Q: The target is a germin-like protein from Mesangiospermae.

Target sequence: MAGNMSNNQGSAVSAVNVAHIPGLNTLGISLARVDYAPYGQNPPHIHPRASEILTMLEGSLYVGFVTSNPENKLFSKVLNKGDVFVFPQGLIHFQFNTGDKEAIAIAALSSKNPGVITIANAVFGSTPSISDDILAKAFQVDKKIVDHVQAQF

Starting minibinder: DDSDGPVLQTVPSLLRNKKGLGQVLAFIVMAMVGHAVKVRVRAGDKEVEFSFNPLKQSKEQMAETFKKLVDTIKSFLDRGMEVLVEVEVYELKN

Predicted complex (target, then binder):
Amino acid sequence: MAGNMSNNQGSAVSAVNVAHIPGLNTLGISLARVDYAPYGQNPPHIHPRASEILTMLEGSLYVGFVTSNPENKLFSKVLNKGDVFVFPQGLIHFQFNTGDKEAIAIAALSSKNPGVITIANAVFGSTPSISDDILAKAFQVDKKIVDHVQAQF
Amino acid sequence: DDSDGPVLQTVPSLLRNKKGLGQVLAFIVMAMVGHAVKVRVRAGDKEVEFSFNPLKQSKEQMAETFKKLVDTIKSFLDRGMEVLVEVEVYELKN
């Protein structure tokens, strides 16, 4: 079943319907189809409990992950149909559709409960909010800028 | 200065409504850490550019520009337009 492109970032994640594969859940693997509208994305996020492997079915996708301190190195690539990319557990990563057509991928994760932390939601959209003074210092911006961002969550 | 080309140019982010605005704004703020940033906003035939350079602008000047950026995007969205937002990131050089 194709995912709906209606989310606010232009992507939709659908569990792959593998009905009557009773052993799948005990193997600690999950599988999803991801559909990306033109210019759609999964914004920077983390899977705390899983690594992810992604393969392209249609279109092109710009993907990457960033390593931990002190290197903070970006590993990125434009994937085309048939290309594969790995996102290591716990690292910030993203996927952006760079094209004007739909992109479709299959993602497998090394946990049936991988978790998701979307970086912007965690930093700016928590409840209760992280103090705008703390964030203004962290990002070296006026706290009015932080207030504008927080207001959108 | 920004005499060298960008160190990062994002793919455009497409906004059809205000629900995605927070993610885009958060990315811009995070990109501004230690960098100069240009943001290009396109809607229909219109294009507006906003620049953030902490070596050339005060924090107050950048906050005013950021407010104009937010207001511009919201105005286009309120008119029912789709909005493309592209971010270019530049090294700070003295």
């Amino acid at each position: 079943m194709a995912g709906n492109m209606s989310n606010n970032q232009g992507s939709a994640v659908s569990a792959v319907n593998v009905a009557h594969i009773p052993g799948l859940n005990t193997l600690g693997i999950s599988l999803a189809r991801v559909d990306y509208a033109p210019y759609g994305q999964n914004p920077p996020h983390i899977h705390p409990r899983a690594s992810e492997i992604l393969t392209m079915l249609e279109g092109s996708l710009y993907v990457g992950f960033v390593t931990s301190n002190p290197e903070n190195k970006l590993f990125s690539k434009v994937l085309n149909k048939g290309d594969v990319f790995v996102f290591p557990q716990g690292l910030i990563h993203f996927q952006f559709n760079t094209g004007d057509k739909e992109a479709i991928a299959i993602a497998a994760l090394s946990s049936k409960n991988p978790g998701v932390i979307t970086i912007a939601n965690a930093v700016f959209g928590s409840t209760p909010s992280i103090s705008d003074d703390i964030l203004a210092k962290a990002f070296q911006v006026d706290k009015k800028i932080v207030d504008h961002v927080q207001a959108q969550f | 200065d920004d005499s060298d080309g960008p160190v990062l140019q994002t793919v455009p982010s497409l906004l059809r409504n205000k629900k995605g605005l927070g993610q885009v704004l958060a990315f811009i703020v995070m990109a501004m850490v230690g960098h100069a940033v240009k943001v290009r906003v396109r809607a229909g035939d219109k294009e507006v550019e906003f620049s953030f350079n902490p070596l050339k602008q005060s924090k107050e000047q950048m906050a005013e520009t950021f407010k104009k950026l937010v207001d511009t995007i919201k105005s286009f969205l309120d008119r029912g337009m789709e909005v493309l937002v592209e971010v270019e990131v530049y090294e700070l050089k003295n």

A: Every structure here is modelled, and every effect on binding is a computed judgment of that modelled interface, not a measurement.

Q: Is changing the binder's Met30 to Tyr and Phe66 to Trp likely to harm binding?

A: Yes, it is predicted to be harmful. In the starting design, Met30 on the first helix rests against the target's Ile119 and Phe139, and Phe66 on the second against its Ile145, His148 and Val149. The mutant cannot be placed reliably on the target. Larger rings may crowd these patches, though either edit could be responsible. The starting design remains the baseline, the design to beat.

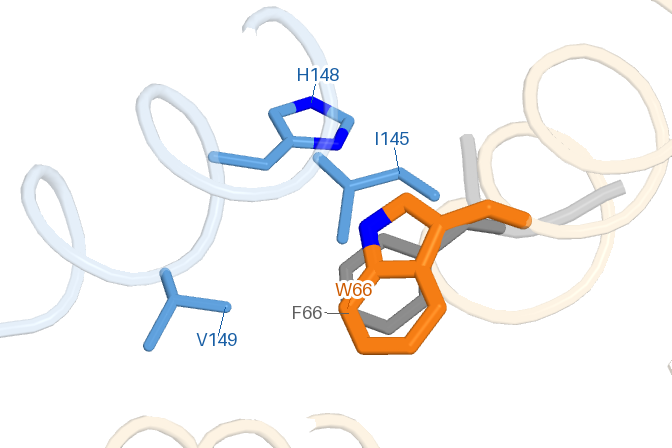
Phe66 to Trp beside the target's Ile145, His148 and Val149, with the old side chain gray, the new one orange and target residues blue. Each close-up shows one of several predicted models, with close polar atoms joined by dashes; a bond that most other predictions lack is treated as absent in the text.

Q: Good or bad for binding: Phe27 to Tyr?

A: Good, by prediction. Phe27, on the first helix, has no consistent contact, whereas Tyr27 lies against the target's Pro43, Pro44 and Ala120. The binder's Gln23 also reaches Ala120. Aromatic rings stack well on proline, and the hydroxyl may suit a partly exposed edge. Tyr27 joins the baseline.

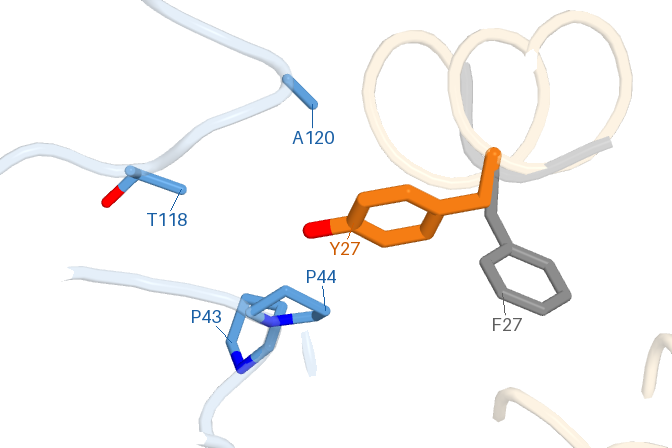
Phe27 to Tyr with the target's Pro43, Pro44, Thr118 and Ala120.

Q: What's the binding outcome of Val7 to Leu?

A: No meaningful shift is predicted. Neither side chain keeps hold of the target from this loop, so the extra carbon probably has nothing to cover. Val7 stays.

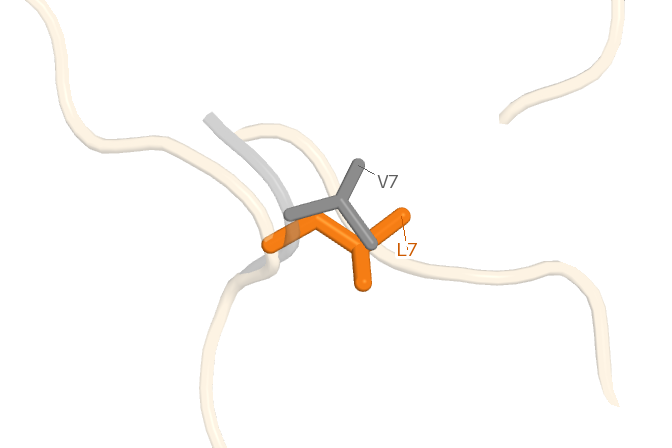
Val7 to Leu, with no target residue near enough to draw.

Q: How does Lys67 to Glu change binding?

A: It boosts predicted binding. Both residues touch the target's His148 from the second helix, so the likely difference is charge. Histidine can donate a hydrogen bond or carry a positive charge, which would favor a carboxylate neighbor. Glu67 is carried forward.

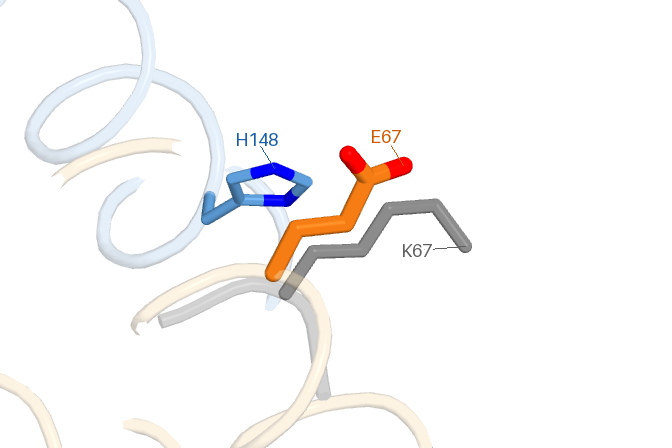
Lys67 to Glu beside the target's His148.

Q: Is a mutant with Ala26 to Leu and Val29 to Leu expected to bind less well than the baseline?

A: Yes, its predicted binding is far weaker. On the first helix, Ala26 fits against the target's Ala120 and Phe124, and Val29 against its Phe124 and Phe139. With both enlarged, no dependable bound arrangement emerges. Leucine suits a greasy surface chemically, so lack of room at one or both sites is the likelier problem. Neither edit is kept.

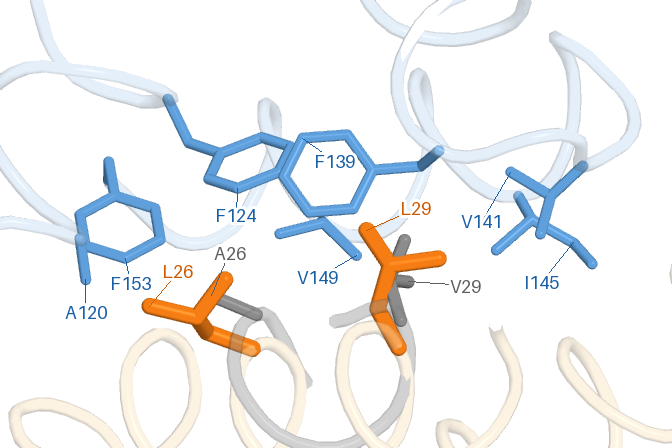
Ala26 to Leu and Val29 to Leu among target residues including Ala120, Phe124 and Phe139.

Q: Are Gly22 to Asn and Leu84 to Ile together likely to be harmful?

A: No, they are predicted to be neutral. Gly22, on the first helix, only grazes the target's Val149, Gln152 and Phe153, while Asn22 settles against the last two. On the fourth strand, Ile84 loosens the contact Leu84 has with the target's Tyr39. Elsewhere, the binder's Val29 gains Ile145, its Val11 loses Thr98 and its Met30 loses Phe124. Gains and losses may cancel, and the baseline stands.

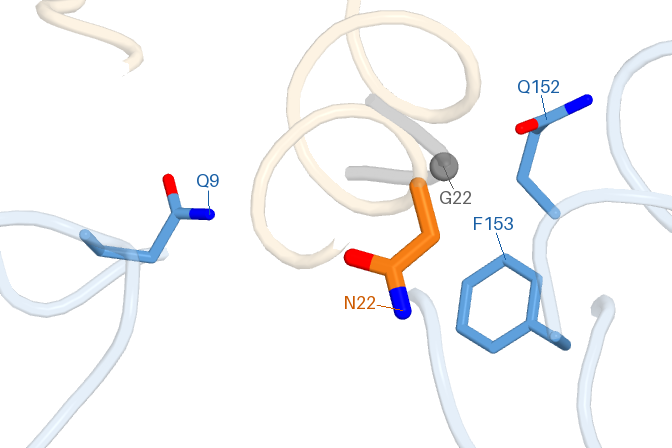
Gly22 to Asn with the target's Gln9, Gln152 and Phe153.

Q: Good or bad: Gly22 to Ile with Met30 to Leu?

A: Bad, and by a wide predicted margin. The baseline has Gly22 skimming the target and Met30 lying across its Ile119, Phe124 and Phe139, but the mutant finds no convincing position. Branched side chains may fit poorly where a tiny or flexible one sat, although the two effects cannot be separated. Both edits are dropped.

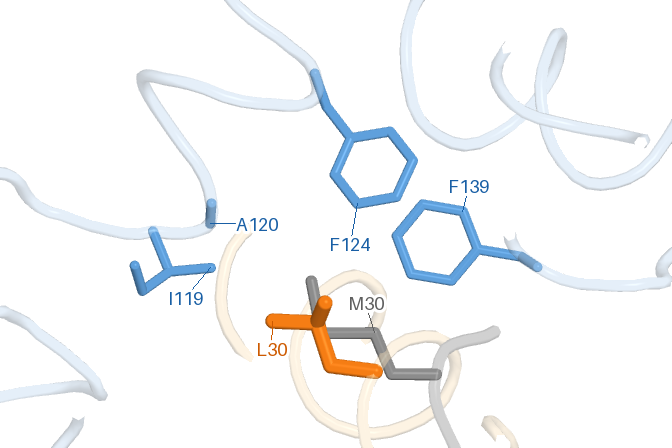
Met30 to Leu with the target's Ile119, Ala120, Phe124 and Phe139.

Q: What's the outcome of Arg16 to Glu plus Met62 to Gln?

A: A predicted improvement, which the contacts don't explain. Loop position 16 has no lasting contact either way, and position 62 on the second helix just brushes the target's Ile145 before and after. The binder's Val11 and Met30 even lose Thr98 and Phe124, respectively. A more negative charge or a more polar surface might help, but neither edit can be credited alone. Both enter the baseline.

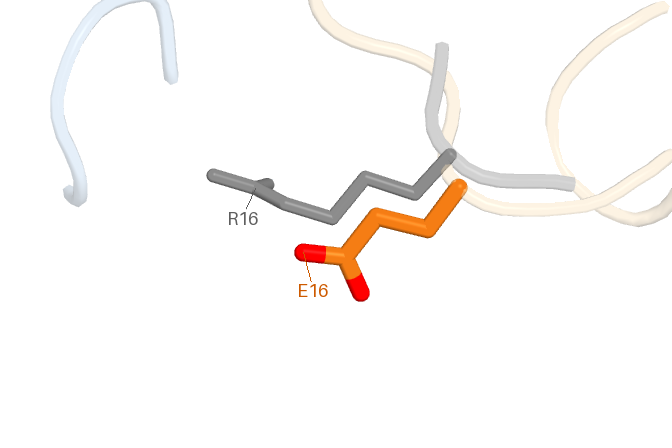
Arg16 to Glu, with no target residue within drawing range.

Q: Briefly, what does Leu55 to Lys do to binding?

A: It leaves predicted binding as is. Neither residue engages the target from this loop, which is probably why trading a greasy side chain for a charged one matters so little. Leu55 remains.

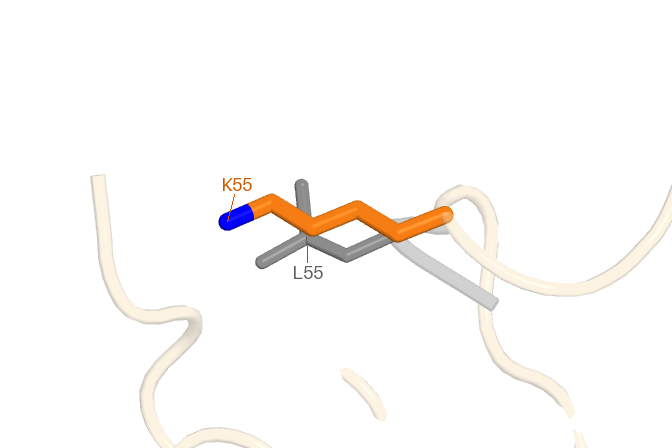
Leu55 to Lys, with no target residue close enough to show.

Q: Would one expect the Arg42 to Lys mutant to bind less well than the baseline?

A: No, comparable binding is expected. The edit keeps a positive charge on the second strand, with no regular target contact either way. A hydrogen bond from the binder's Gly20 backbone to the target's Gln9 disappears, at no evident cost. Arg42 is retained.

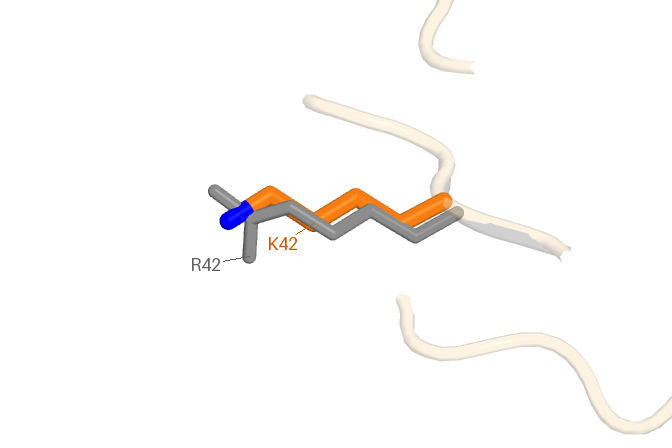
Arg42 to Lys, with no target residue near enough to appear.

Q: Is Ser3 to Asp likely to hurt binding?

A: Yes, it is predicted to hurt, for no reason visible in the contacts. Neither residue in this loop holds the target, and the mutant actually adds contacts, from the binder's Val11 to Thr98 and its Tyr27 to Pro43 and Pro44. Extra negative charge is evidently no general recipe. Ser3 stays.

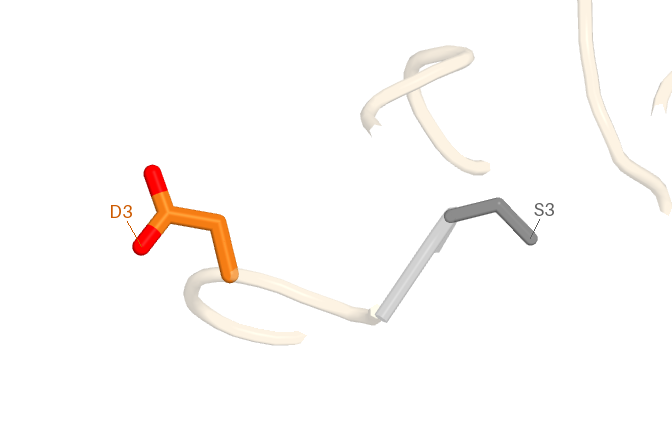
Ser3 to Asp, with the old binder laid onto the new pose and no target residue close enough to draw.

Q: Good or bad for binding: Val33 to Ala?

A: Bad, in the prediction. Both residues meet the target's Phe139 from the loop after the first helix, but alanine offers that ring less nonpolar surface, which may explain the drop. New contacts from the binder's Tyr27 to Pro44 and its Met30 to Ile119 and Ala120 do not compensate. The baseline keeps Val33.

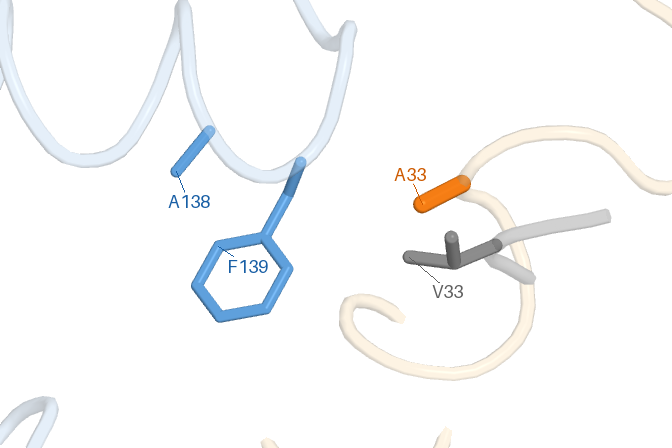
Val33 to Ala beside the target's Ala138 and Phe139.

Q: What's the binding outcome of Gly22 to Ser?

A: No real shift is computed. Serine turns glycine's glancing touch into firmer contact with the target's Gln152 and Phe153, much as asparagine does. The site seems to accept a small polar side chain without rewarding it, so Gly22 remains.

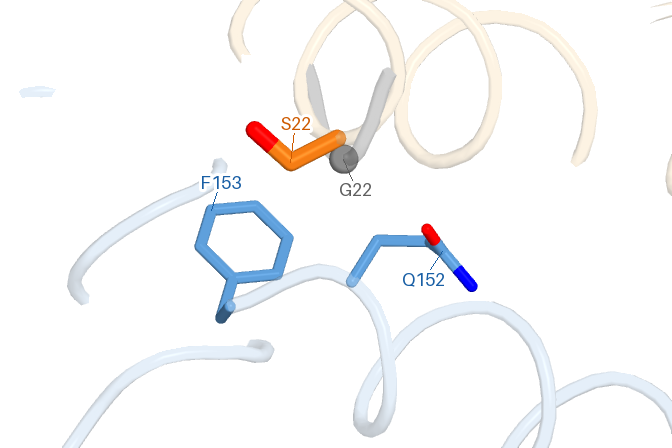
Gly22 to Ser with the target's Gln152 and Phe153.

Q: In short, how does Gln23 to Leu affect binding?

A: It erodes predicted binding. Gln23, on the first helix, lies against the target's Gln9 and Pro43 and hydrogen-bonds to its Asn121. Leucine keeps the packing and adds Ala120, but cannot form that bond. The binder's Tyr27 also gains Pro43 and Pro44, and its Met30 gains Phe124, so the polar link appears to be worth more than added packing. Gln23 is kept.

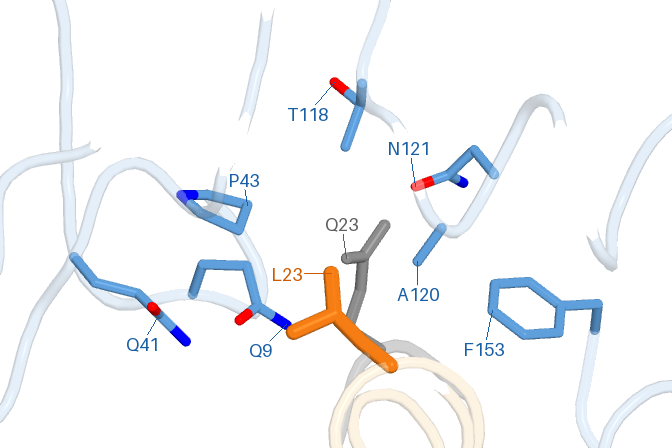
Gln23 to Leu among target residues including Gln9, Pro43, Ala120 and Asn121.

Q: Is the design expected to bind less well after changing Glu67 back to Lys?

A: Yes, its predicted binding is weaker. Lysine still touches the target's His148, and the binder's Val11 and Met30 regain Thr98 and Phe124. Even so, the comparison again favors glutamate, supporting the idea that charge matters here. Glu67 stays.

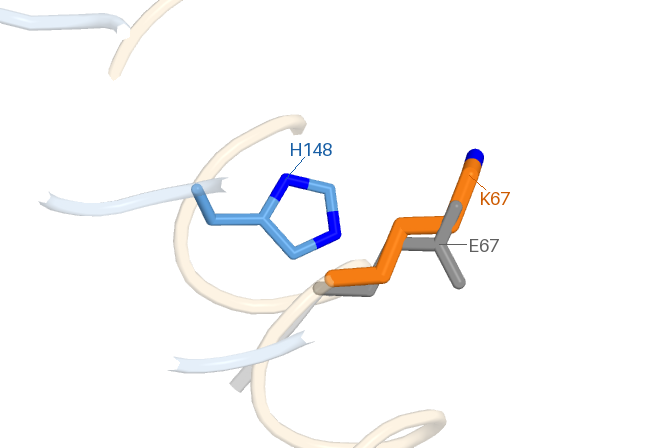
Glu67 to Lys next to the target's His148.

Q: Is Leu14 to Ala with Gln62 to Arg likely to be harmful?

A: Yes, the pair is predicted to be very harmful. Leu14, on the first strand, leans on the target's Tyr39, while Ala14 instead makes a backbone-to-backbone hydrogen bond with it. Arg62 skims the target's Ile145, as glutamine does, and also its Gln140. The binder's Gln23 gains Ala120 and Phe153, and its Tyr27 gains Pro44. Lost cover on Tyr39 or the added positive charge could be the cause, and neither edit is adopted.

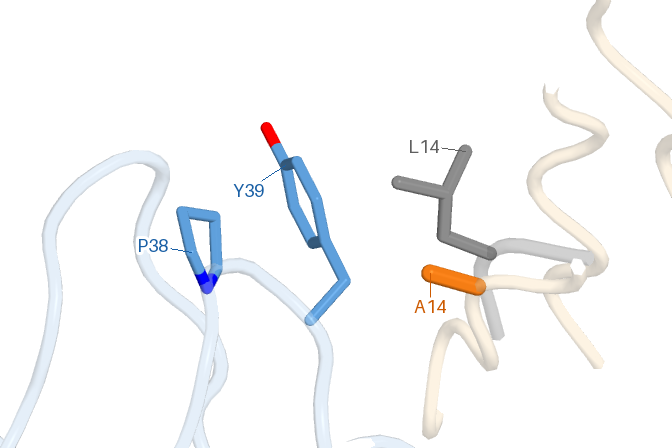
Leu14 to Ala with the target's Pro38 and Tyr39.

Q: Good or bad: Leu21 to Pro together with Gln23 to Leu?

A: Bad, with a large predicted loss. Leu21 rests on the target's Gln152, which proline hardly reaches. Leu23 still meets Gln9 and gains Ala120 and Phe153, but gives up Pro43 and the bond to Asn121. The binder's Gly20 also loses its backbone bond to Gln9. Leu23 alone costs less, so proline probably adds damage, perhaps by distorting the first helix. The baseline is unchanged.

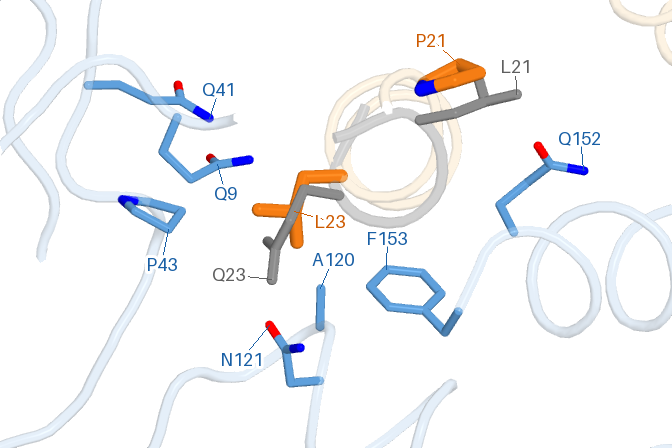
Leu21 to Pro and Gln23 to Leu among target residues including Gln9, Asn121, Gln152 and Phe153.

Q: Which design comes out best overall?

A: The one carrying Arg16 to Glu, Phe27 to Tyr, Met62 to Gln and Lys67 to Glu. It is predicted to bind far better than the starting design, with a confidently modelled interface.

Final sequence: DDSDGPVLQTVPSLLENKKGLGQVLAYIVMAMVGHAVKVRVRAGDKEVEFSFNPLKQSKEQQAETFEKLVDTIKSFLDRGMEVLVEVEVYELKN

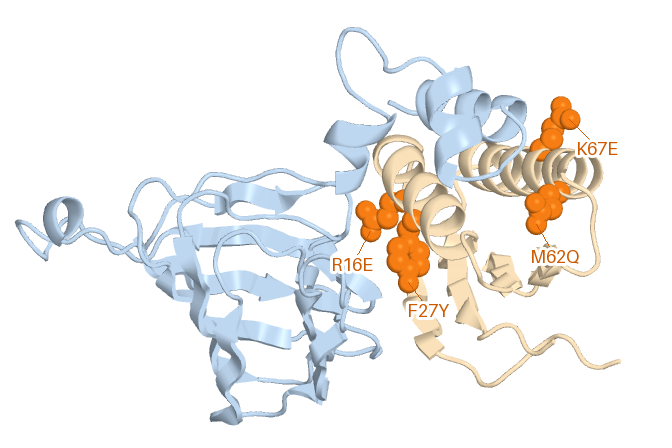
The final complex, with the target pale blue, the binder pale orange and side chains that differ from the start as orange spheres.

Q: What does this target want from a binder?

A: The predictions favor a snug nonpolar core, with the binder's Ala26, Val29, Met30 and Val33 covering the target's Ala120, Phe124 and Phe139. The binder's Leu21, Leu25, Ala63 and Phe66 follow the target's surface from Asp142 to Gln152. On the strands, its Pro12, Leu14 and Leu84 surround the target's Tyr39, and its Val11 meets Phe96.

Among polar residues, they favor Gln23 bonding to the target's Asn121 and glutamate at 67 beside its His148. The binder's Ser13 also hydrogen-bonds to Gln41, and the backbones of its Lys19 and Gly20 to Asn8 and Gln9. Tyrosine is preferred to phenylalanine at 27, although its contacts do not persist in the final model. Glu16 and Gln62 are supported only as a pair, and position 22 tolerates glycine or a small polar residue.

They argue against Ala33, Leu23, Lys67 and Asp3. On evidence from paired edits only, they also discourage bulkier or reshaped core side chains, Ile22, Pro21, and Ala14 with Arg62. Throughout, they favor fit and matching chemistry over simply touching more of the target.